# An antibody interface on an OmpR/PhoB-type domain

A glutamate in the target's last helix lies one turn from an arginine and one turn from a leucine, bringing opposite charges and hydrophobic surface close together. The target is an OmpR/PhoB-type domain-containing protein from Nitrobacteraceae, possibly represented here by a single domain.

Target sequence: MSVDLLLPNEWAVRGAQRDVVAAFLDAPGGALSYPDLAALICPTAKPKSQIVIARRHVRELRAKLGHLGVAIHARWGEGYEMPAASREIIRDAIEKRLAA

Starting antibody Fv: VH: EVQLEESGGGLVTPGGSLRLSCAASGYTSSKYHTSWVRQTPEKRLEWVAFIIAGDPFTSYPDTVKGRFTISRDDAKNTLYLQMSSLQSEDTAMYYCTRDEKYTIAYWGRGTTLTVSS VL: QAVVTQESALTTSPGETVTLTCRSSTGAVTERHYPNWVQEKPDHLFTGLIGAKFSRAAGVPVRFSGSLIGGKAALTITGAQTEDEAIYFCALRYFVRQVFGGGTKLTVL

Here is the predicted structure of the unmutated complex.
Amino acid sequence: MSVDLLLPNEWAVRGAQRDVVAAFLDAPGGALSYPDLAALICPTAKPKSQIVIARRHVRELRAKLGHLGVAIHARWGEGYEMPAASREIIRDAIEKRLAA
Amino acid sequence: EVQLEESGGGLVTPGGSLRLSCAASGYTSSKYHTSWVRQTPEKRLEWVAFIIAGDPFTSYPDTVKGRFTISRDDAKNTLYLQMSSLQSEDTAMYYCTRDEKYTIAYWGRGTTLTVSS
Amino acid sequence: QAVVTQESALTTSPGETVTLTCRSSTGAVTERHYPNWVQEKPDHLFTGLIGAKFSRAAGVPVRFSGSLIGGKAALTITGAQTEDEAIYFCALRYFVRQVFGGGTKLTVL
Repeated sequence: MSVDLLLPNEWAVRGAQRDVVAAFLDAPGGALSYPDLAALICPTAKPKSQIVIARRHVRELRAKLGHLGVAIHARWGEGYEMPAASREIIRDAIEKRLAA
Repeated sequence: EVQLEESGGGLVTPGGSLRLSCAASGYTSSKYHTSWVRQTPEKRLEWVAFIIAGDPFTSYPDTVKGRFTISRDDAKNTLYLQMSSLQSEDTAMYYCTRDEKYTIAYWGRGTTLTVSS
Repeated sequence: QAVVTQESALTTSPGETVTLTCRSSTGAVTERHYPNWVQEKPDHLFTGLIGAKFSRAAGVPVRFSGSLIGGKAALTITGAQTEDEAIYFCALRYFVRQVFGGGTKLTVL
């Protein structure tokens, strides 16, 4: 999916975190593995670093988006999942900005 | 009456640069989204640039990202497409379009870019 | 990258009803793709016909209508006229991106 999402400015989701949101929207079932997440941010990261990188970015996204009802669930040992309802909140916000 | 008029097309050699203009009349261009769309010699339509109303957000497909820049001069009610590192694949008729609430209702008459040795 | 596919050519006669379709490689076309229909006439004259939510652009004859049929966007011309001979493009929106189909050449004989 394109990194050119038009997210609301007040969400403060920028740079690599915008790419992570786009990847959740595009992924089947909203699921991203640790390597999927690391590849968006630091493609050369070793497996242990991939987990640390993924956790940090998910923590930051939860902090930025949680008050909107957007959830990101851990898939133990595999990565993270953004539920369909959460993906719809993000899609609706993007479409509202483009409807201007 | 809403009108869009493109200009600035011409013949350029590969690697060259050119700026296209889109003069908007009958409306305030900063209040609407604007796109540049090109029609290739094979008659395919390709979106190449987007600028949102009232916000400096711009977007481009990977095929032109880093080479093309869309901008707006509000004082002149004019939009621009700055193109650099031009290649033969960029040969096309270029149109500016007004995007209103996901509707591409208004198109200019187009301006031709030819990239050839 | 999404690929948008249209019939390459269709032939109809004056007074007949014809339907052009527009399919996405990513799956069913929905209203979130905001299907648009654009007419190209000689020489390079582009006119928006149908926009978001199947709205008809100002001045477009009522014989043109847009819809979703079987997971595809559709442009229906009810009672085609000889001046409807043109190339028709659909455009689907993927967030800010616009992806155009290859166009359908409609011949009215």

All structures and changes in binding are computed, and none is confirmed by experiment. Binder residues carry HC (heavy chain) or LC (light chain) and are numbered sequentially along each chain; residues without a prefix belong to the target. Each mutant is built on and compared with the template, the best design so far. The starting Fv has no reliably modelled binding position.

## The C-terminal helix and its surroundings

The binder with HC Y102H + LC Y34F + LC F54N is predicted to outbind the starting Fv and becomes the template. HC His102, in CDR-H3, hydrogen-bonds to the Glu95 backbone and rests against Glu95, Leu98 and Ala99. LC Phe34, in CDR-L1, also lies against Glu95, while LC Asn54 makes no lasting contact. The two rings plausibly anchor the helix, though no swap can be credited alone.

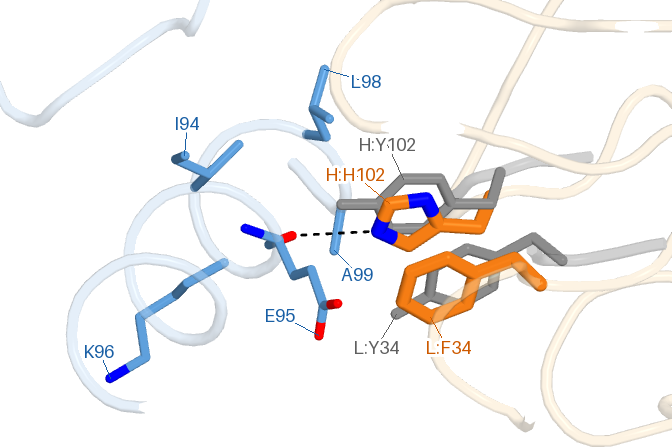
HC Y102H + LC Y34F near Glu95, Leu98 and Ala99, with old side chains gray, new ones orange and target residues blue. In every panel, a dashed line is a polar contact in that particular model; some don't hold up in repeat predictions, and the text doesn't count them.

Predicted affinity for HC T34M + HC K101G + HC T103S + LC Y94R goes up, and all four swaps are kept. LC Arg94, in CDR-L3, forms a salt bridge with Asp26 where tyrosine had no steady partner. HC Gly101 only grazes the helix, as lysine did, and the other two positions stay out of contact. LC Phe34 gains Leu98 and LC Val96 gains Leu6, perhaps helping to offset the loss of the HC His102 hydrogen bond and some of its packing.

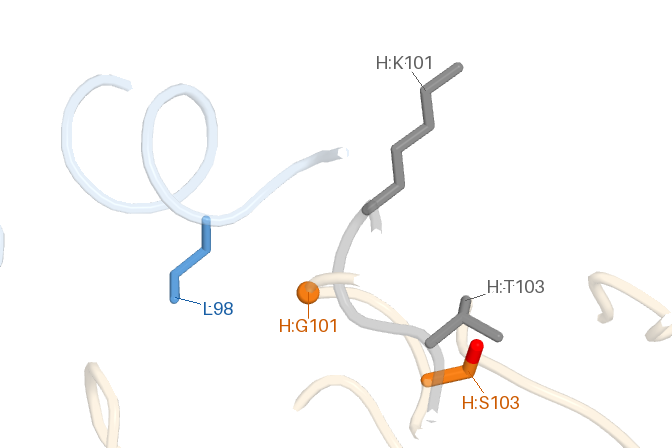
HC K101G + HC T103S near Leu98, with the old binder laid onto the new pose.

The modelled interaction of LC R32I + LC F95L loses much of the template's strength, and no credible pose remains. LC Arg32 had paired with Glu88, Asp92 and Glu95, while LC Phe95 covered Leu5 and Ile94. Isoleucine cannot make salt bridges and leucine offers less surface, so either loss could matter.

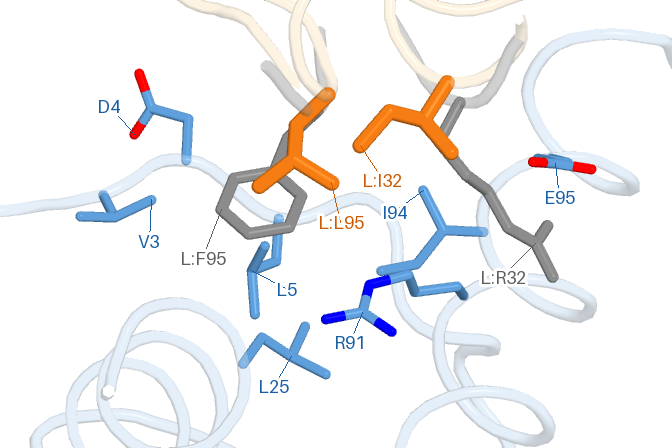
LC R32I + LC F95L near Leu5, Arg91, Ile94 and Glu95.

## The N-terminal strand and the heavy-chain loops

In the models, HC F50Y + HC S59N seems to hurt binding and leaves the pose uncertain. Both positions lie in CDR-H2, where HC Phe50 packed against Leu98 and HC Ser59 hydrogen-bonded to Asp4. A hydroxyl beside leucine, or a longer polar group beside aspartate, may fit poorly.

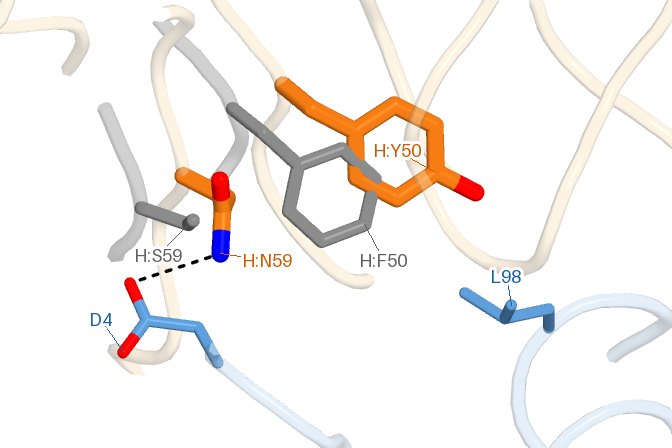
HC F50Y + HC S59N near Leu98 and Asp4.

The computed interface after HC S29F is plausibly more stable, and the swap is retained. Neither side chain at this CDR-H1 position steadily touches the target, and the only new contact is between HC Asp62 and Met1. The contacts offer little explanation, although phenylalanine might support the loop from within.

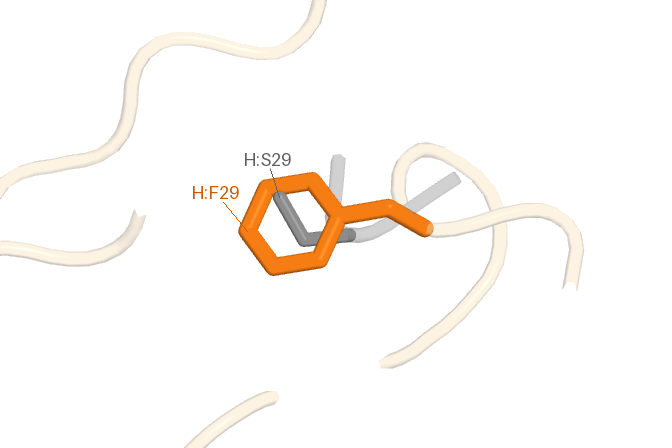
HC S29F, with no target residue close enough to be drawn.

The binder with HC T58S + HC G101L + LC F34P + LC F95Y is predicted to underperform the template badly, and it cannot be placed with confidence. Proline removes a ring from Glu95 and Leu98, and tyrosine brings a hydroxyl to the hydrophobic patch of Leu5, Leu25 and Ile94. The two HC positions had only brushed the target, but the causes cannot be separated.

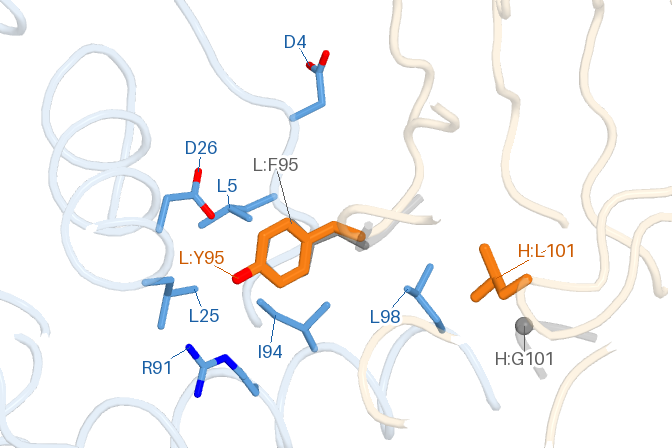
HC G101L + LC F95Y near Leu5, Leu25, Ile94 and Leu98.

Predicted affinity for HC F57Y goes down. HC Phe57, in CDR-H2, lies across Asp4, Leu5 and Leu6. Tyrosine gains a hydrogen bond to the Leu5 backbone but packs against Leu6 alone. The new bond apparently fails to repay the lost packing and the cost of taking a hydroxyl out of water.

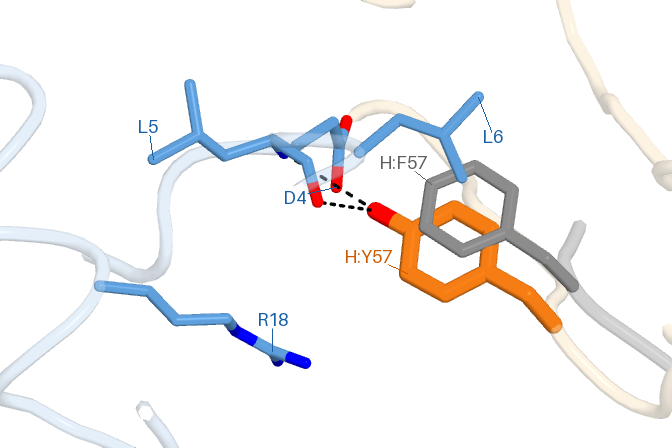
HC F57Y near Asp4, Leu5 and Leu6.

## The charged face and the hydrophobic patch

The computed interaction of LC R32H + LC S55K + LC V96S + LC Q98T gains strength, making this mutant the template. LC Arg32, in CDR-L1, had three acidic partners but also sat near the like charge of Arg91. Histidine gives up those salt bridges and hydrogen-bonds to both Arg91 and Glu95. LC Ser96 contacts Leu98 where valine touched Leu6, and the other two swaps make no stable contact. HC His102 recovers its bond to the Glu95 backbone, while HC Asp55 and HC Ser59 lose hydrogen bonds to Asn9 and Asp4.

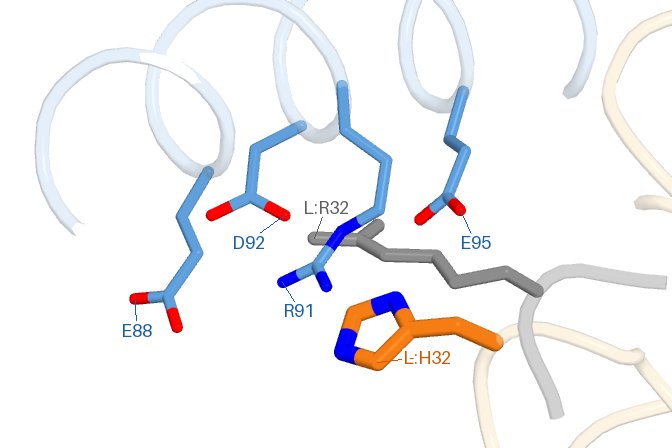
LC R32H near Glu88, Arg91, Asp92 and Glu95.

HC F50Y + HC D55G + HC G101S + LC H32F seems to hurt predicted binding severely, leaving no dependable pose. Glycine cannot keep the salt bridge from HC Asp55 to Arg97, and phenylalanine cannot reproduce the hydrogen bonds of LC His32. Serine might also disturb the backbone bond between HC Gly101 and Ala99.

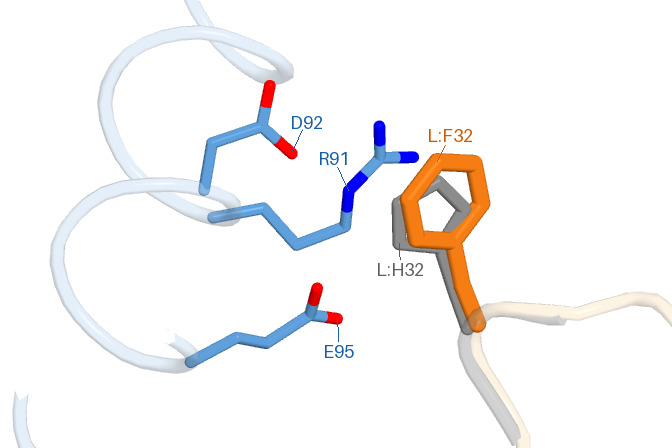
LC H32F near Arg91 and Glu95, with the mutant laid onto the template's pose.

The modelled interface after HC F57L + HC S59G + LC R97N is plausibly far less stable, with no settled pose. LC Arg97 has no steady partner in this template, whereas HC Phe57 covers Asp4 and Leu6 and HC Ser59 touches Asp4. Shrinking both HC side chains may loosen the hold on the N-terminal strand.

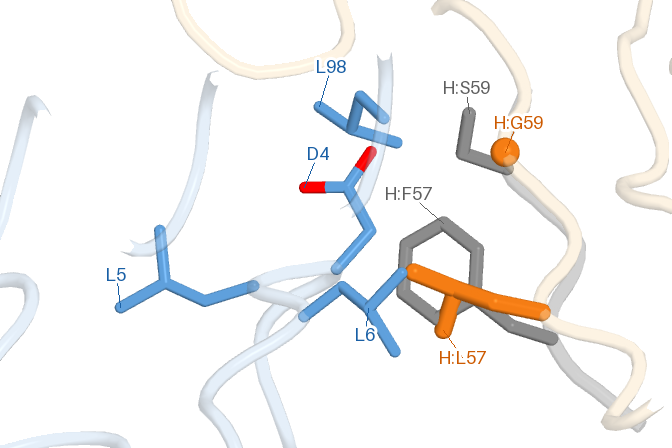
HC F57L + HC S59G near Asp4 and Leu6, with the mutant laid onto the template's pose.

The binder with HC T58N + HC S59G + LC F95Y is expected to fall far short of the template. Both HC positions now merely skim Asp4. LC Tyr95 keeps Leu5 and Ile94 but loses Leu25 and Arg91. LC His32 also loses its bond to Arg91, which now lies near the like charge of LC Arg94. The hydroxyl may be unsettling this tightly packed corner.

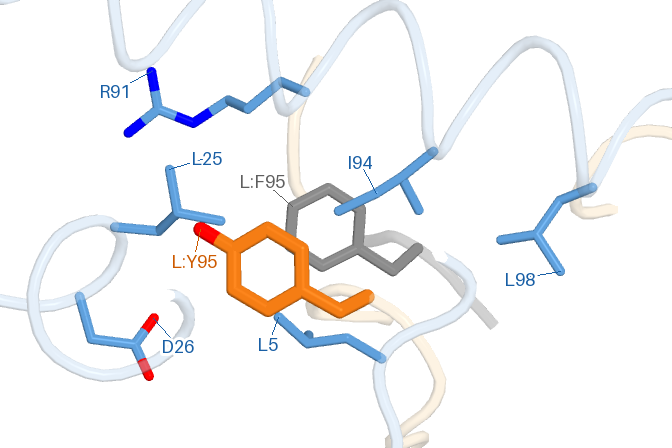
LC F95Y near Leu5, Leu25, Arg91 and Ile94.

Predicted affinity for HC H102W + LC R94H drops sharply. Tryptophan retains the packing of HC His102 but not its bond to the Glu95 backbone. LC His94 offers Asp26 only a hydrogen bond, where arginine made a salt bridge and also bound the Leu25 backbone. LC His32 meanwhile trades its bond to Arg91 for one to Glu88. Packing alone seems unable to replace these polar links.

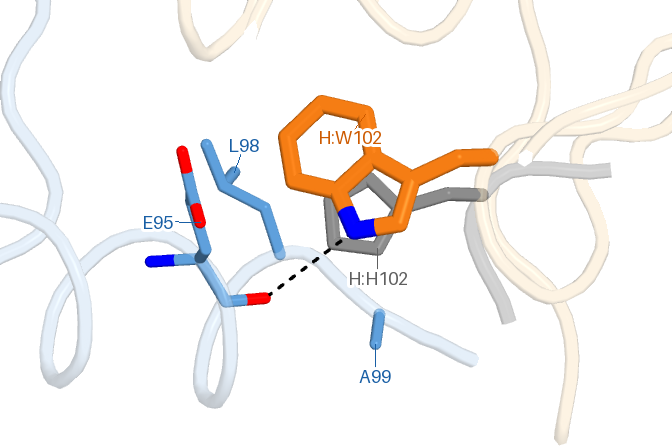
HC H102W near Glu95, Leu98 and Ala99.

The computed interaction of HC I52L + HC F57Y + LC R94S + LC R97N weakens greatly, and its pose is unresolved. Serine is too short and lacks the charge to replace LC Arg94 at Asp26. The HC swaps alter two side chains resting on Leu6, and one of them, HC F57Y, was unfavorable alone.

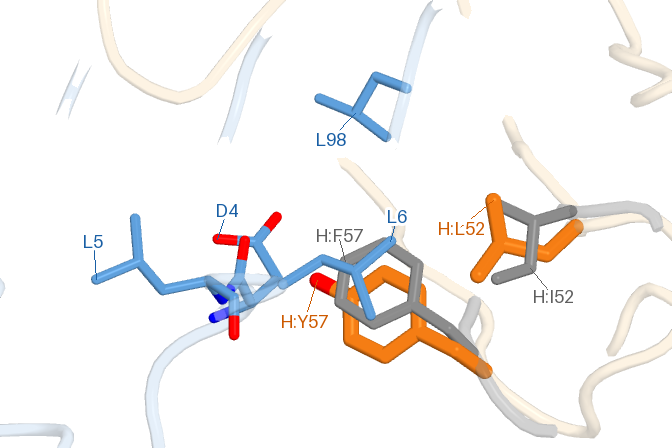
HC I52L + HC F57Y near Asp4 and Leu6, with the mutant laid onto the template's pose.

## The helix tip and the Arg91–Glu95 pair

HC A53F + LC H33N seems to help binding in the models, and both swaps enter the template. HC Phe53, in CDR-H2, reaches the terminal Ala100, with which alanine made no steady contact. Neither side chain at LC position 33 engages the target, so the added packing is the likelier, though unproven, cause.

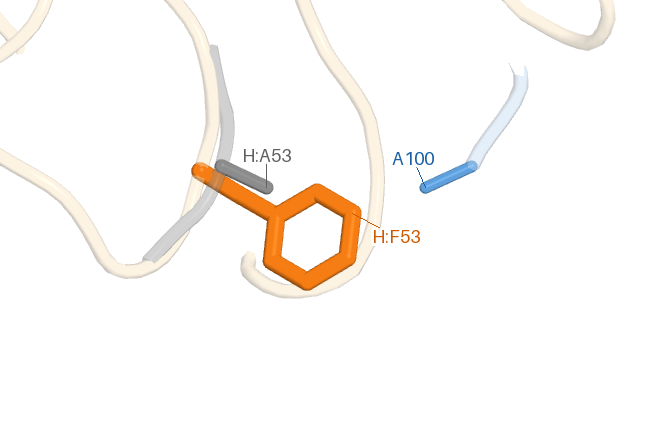
HC A53F near Ala100.

The predicted interface after HC F53P + HC H102I + LC H32V + LC R97N is plausibly much less stable, and no convincing pose emerges. The swaps remove the ring on Ala100, both histidines that bond to Glu95, and a salt bridge that LC Arg97 makes with Asp4 in this template. Any of these losses could contribute.

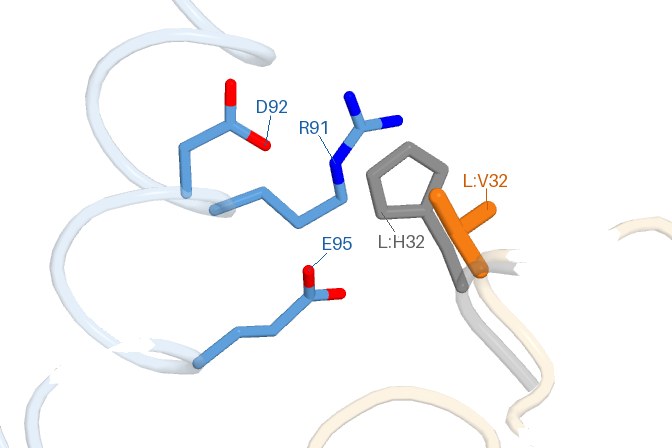
LC H32V near Arg91 and Glu95, with the mutant laid onto the template's pose.

The binder with LC H32R is predicted to underperform the template. Arginine restores salt bridges to Glu88, Asp92 and Glu95 but gives up the hydrogen bond to Arg91 and the packing on Glu95. LC Arg94 also ends up near Arg91. This lone swap suggests that histidine, able to both donate and accept hydrogen bonds, suits the mixed charges better.

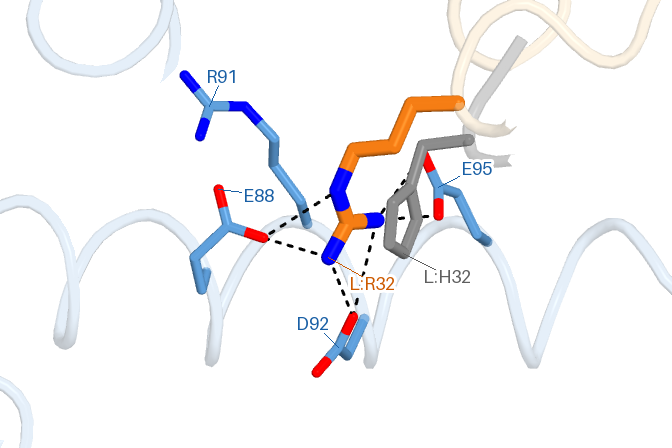
LC H32R near Glu88, Arg91, Asp92 and Glu95.

Predicted affinity for HC G101K + HC H102E + LC H32R + LC F95Y falls steeply. HC Lys101 and HC Glu102 scarcely reach the helix, and the backbone bonds to Ala99 and Glu95 disappear. LC Tyr95 loses Arg91, and LC Ser96 loses Leu98. The returning salt bridges of LC Arg32 apparently cannot compensate.

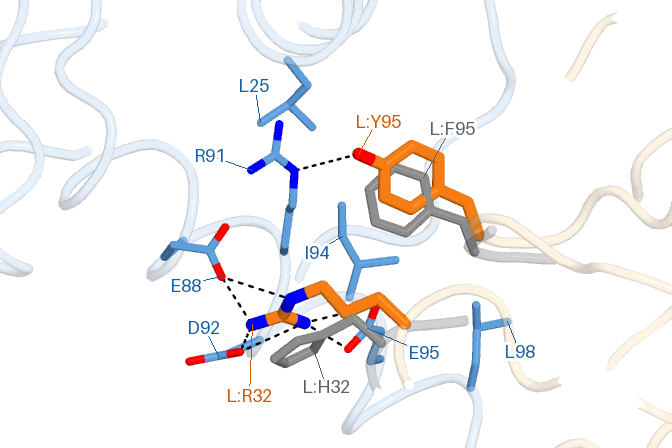
LC H32R + LC F95Y near Leu25, Arg91, Ile94 and Glu95.

## What the target asks of a binder

The best design is the template that acquired HC A53F + LC H33N. It has a confidently modelled interface and is predicted to bind far better than the starting Fv.

Final sequence: VH: EVQLEESGGGLVTPGGSLRLSCAASGYTFSKYHMSWVRQTPEKRLEWVAFIIFGDPFTSYPDTVKGRFTISRDDAKNTLYLQMSSLQSEDTAMYYCTRDEGHSIAYWGRGTTLTVSS VL: QAVVTQESALTTSPGETVTLTCRSSTGAVTEHNFPNWVQEKPDHLFTGLIGAKNKRAAGVPVRFSGSLIGGKAALTITGAQTEDEAIYFCALRRFSRTVFGGGTKLTVL

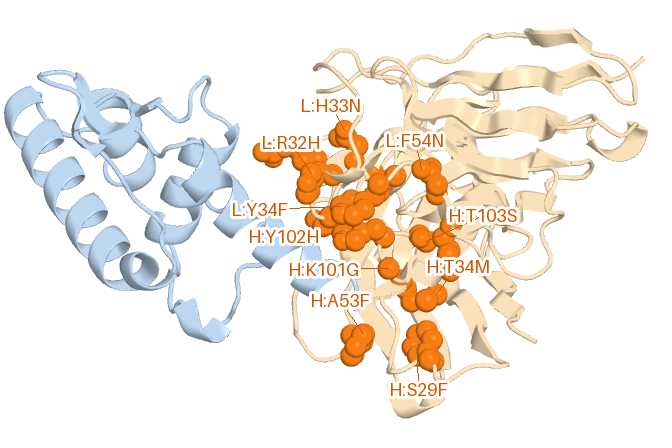
The final complex, with the target pale blue, the binder pale orange and side chains that differ from the start as orange spheres.

The predictions favor a binder that holds the C-terminal helix and N-terminal strand together. Along the helix they favor histidine at LC 32 for Arg91 and Glu95, histidine at HC 102 for the Glu95 backbone, and glycine at HC 101 against Ala99. Phenylalanine suits the packing positions: HC 50 on Leu98, HC 53 on Ala100, HC 57 on Asp4 to Leu6, LC 34 on Glu95, and LC 95 on Leu5, Leu25 and Ile94. Complementary charges complete the site, with LC Arg94 at Asp26, HC Asp55 at Arg97, and HC Lys65 and LC Arg97 at Asp4.

The models disfavor tyrosine at HC 57 and arginine at LC 32, each tested alone. On the weaker evidence of combined swaps, they also argue against adding hydroxyls at HC 50 or LC 95, shortening LC Arg94, or replacing either helix-binding histidine with a hydrophobic side chain.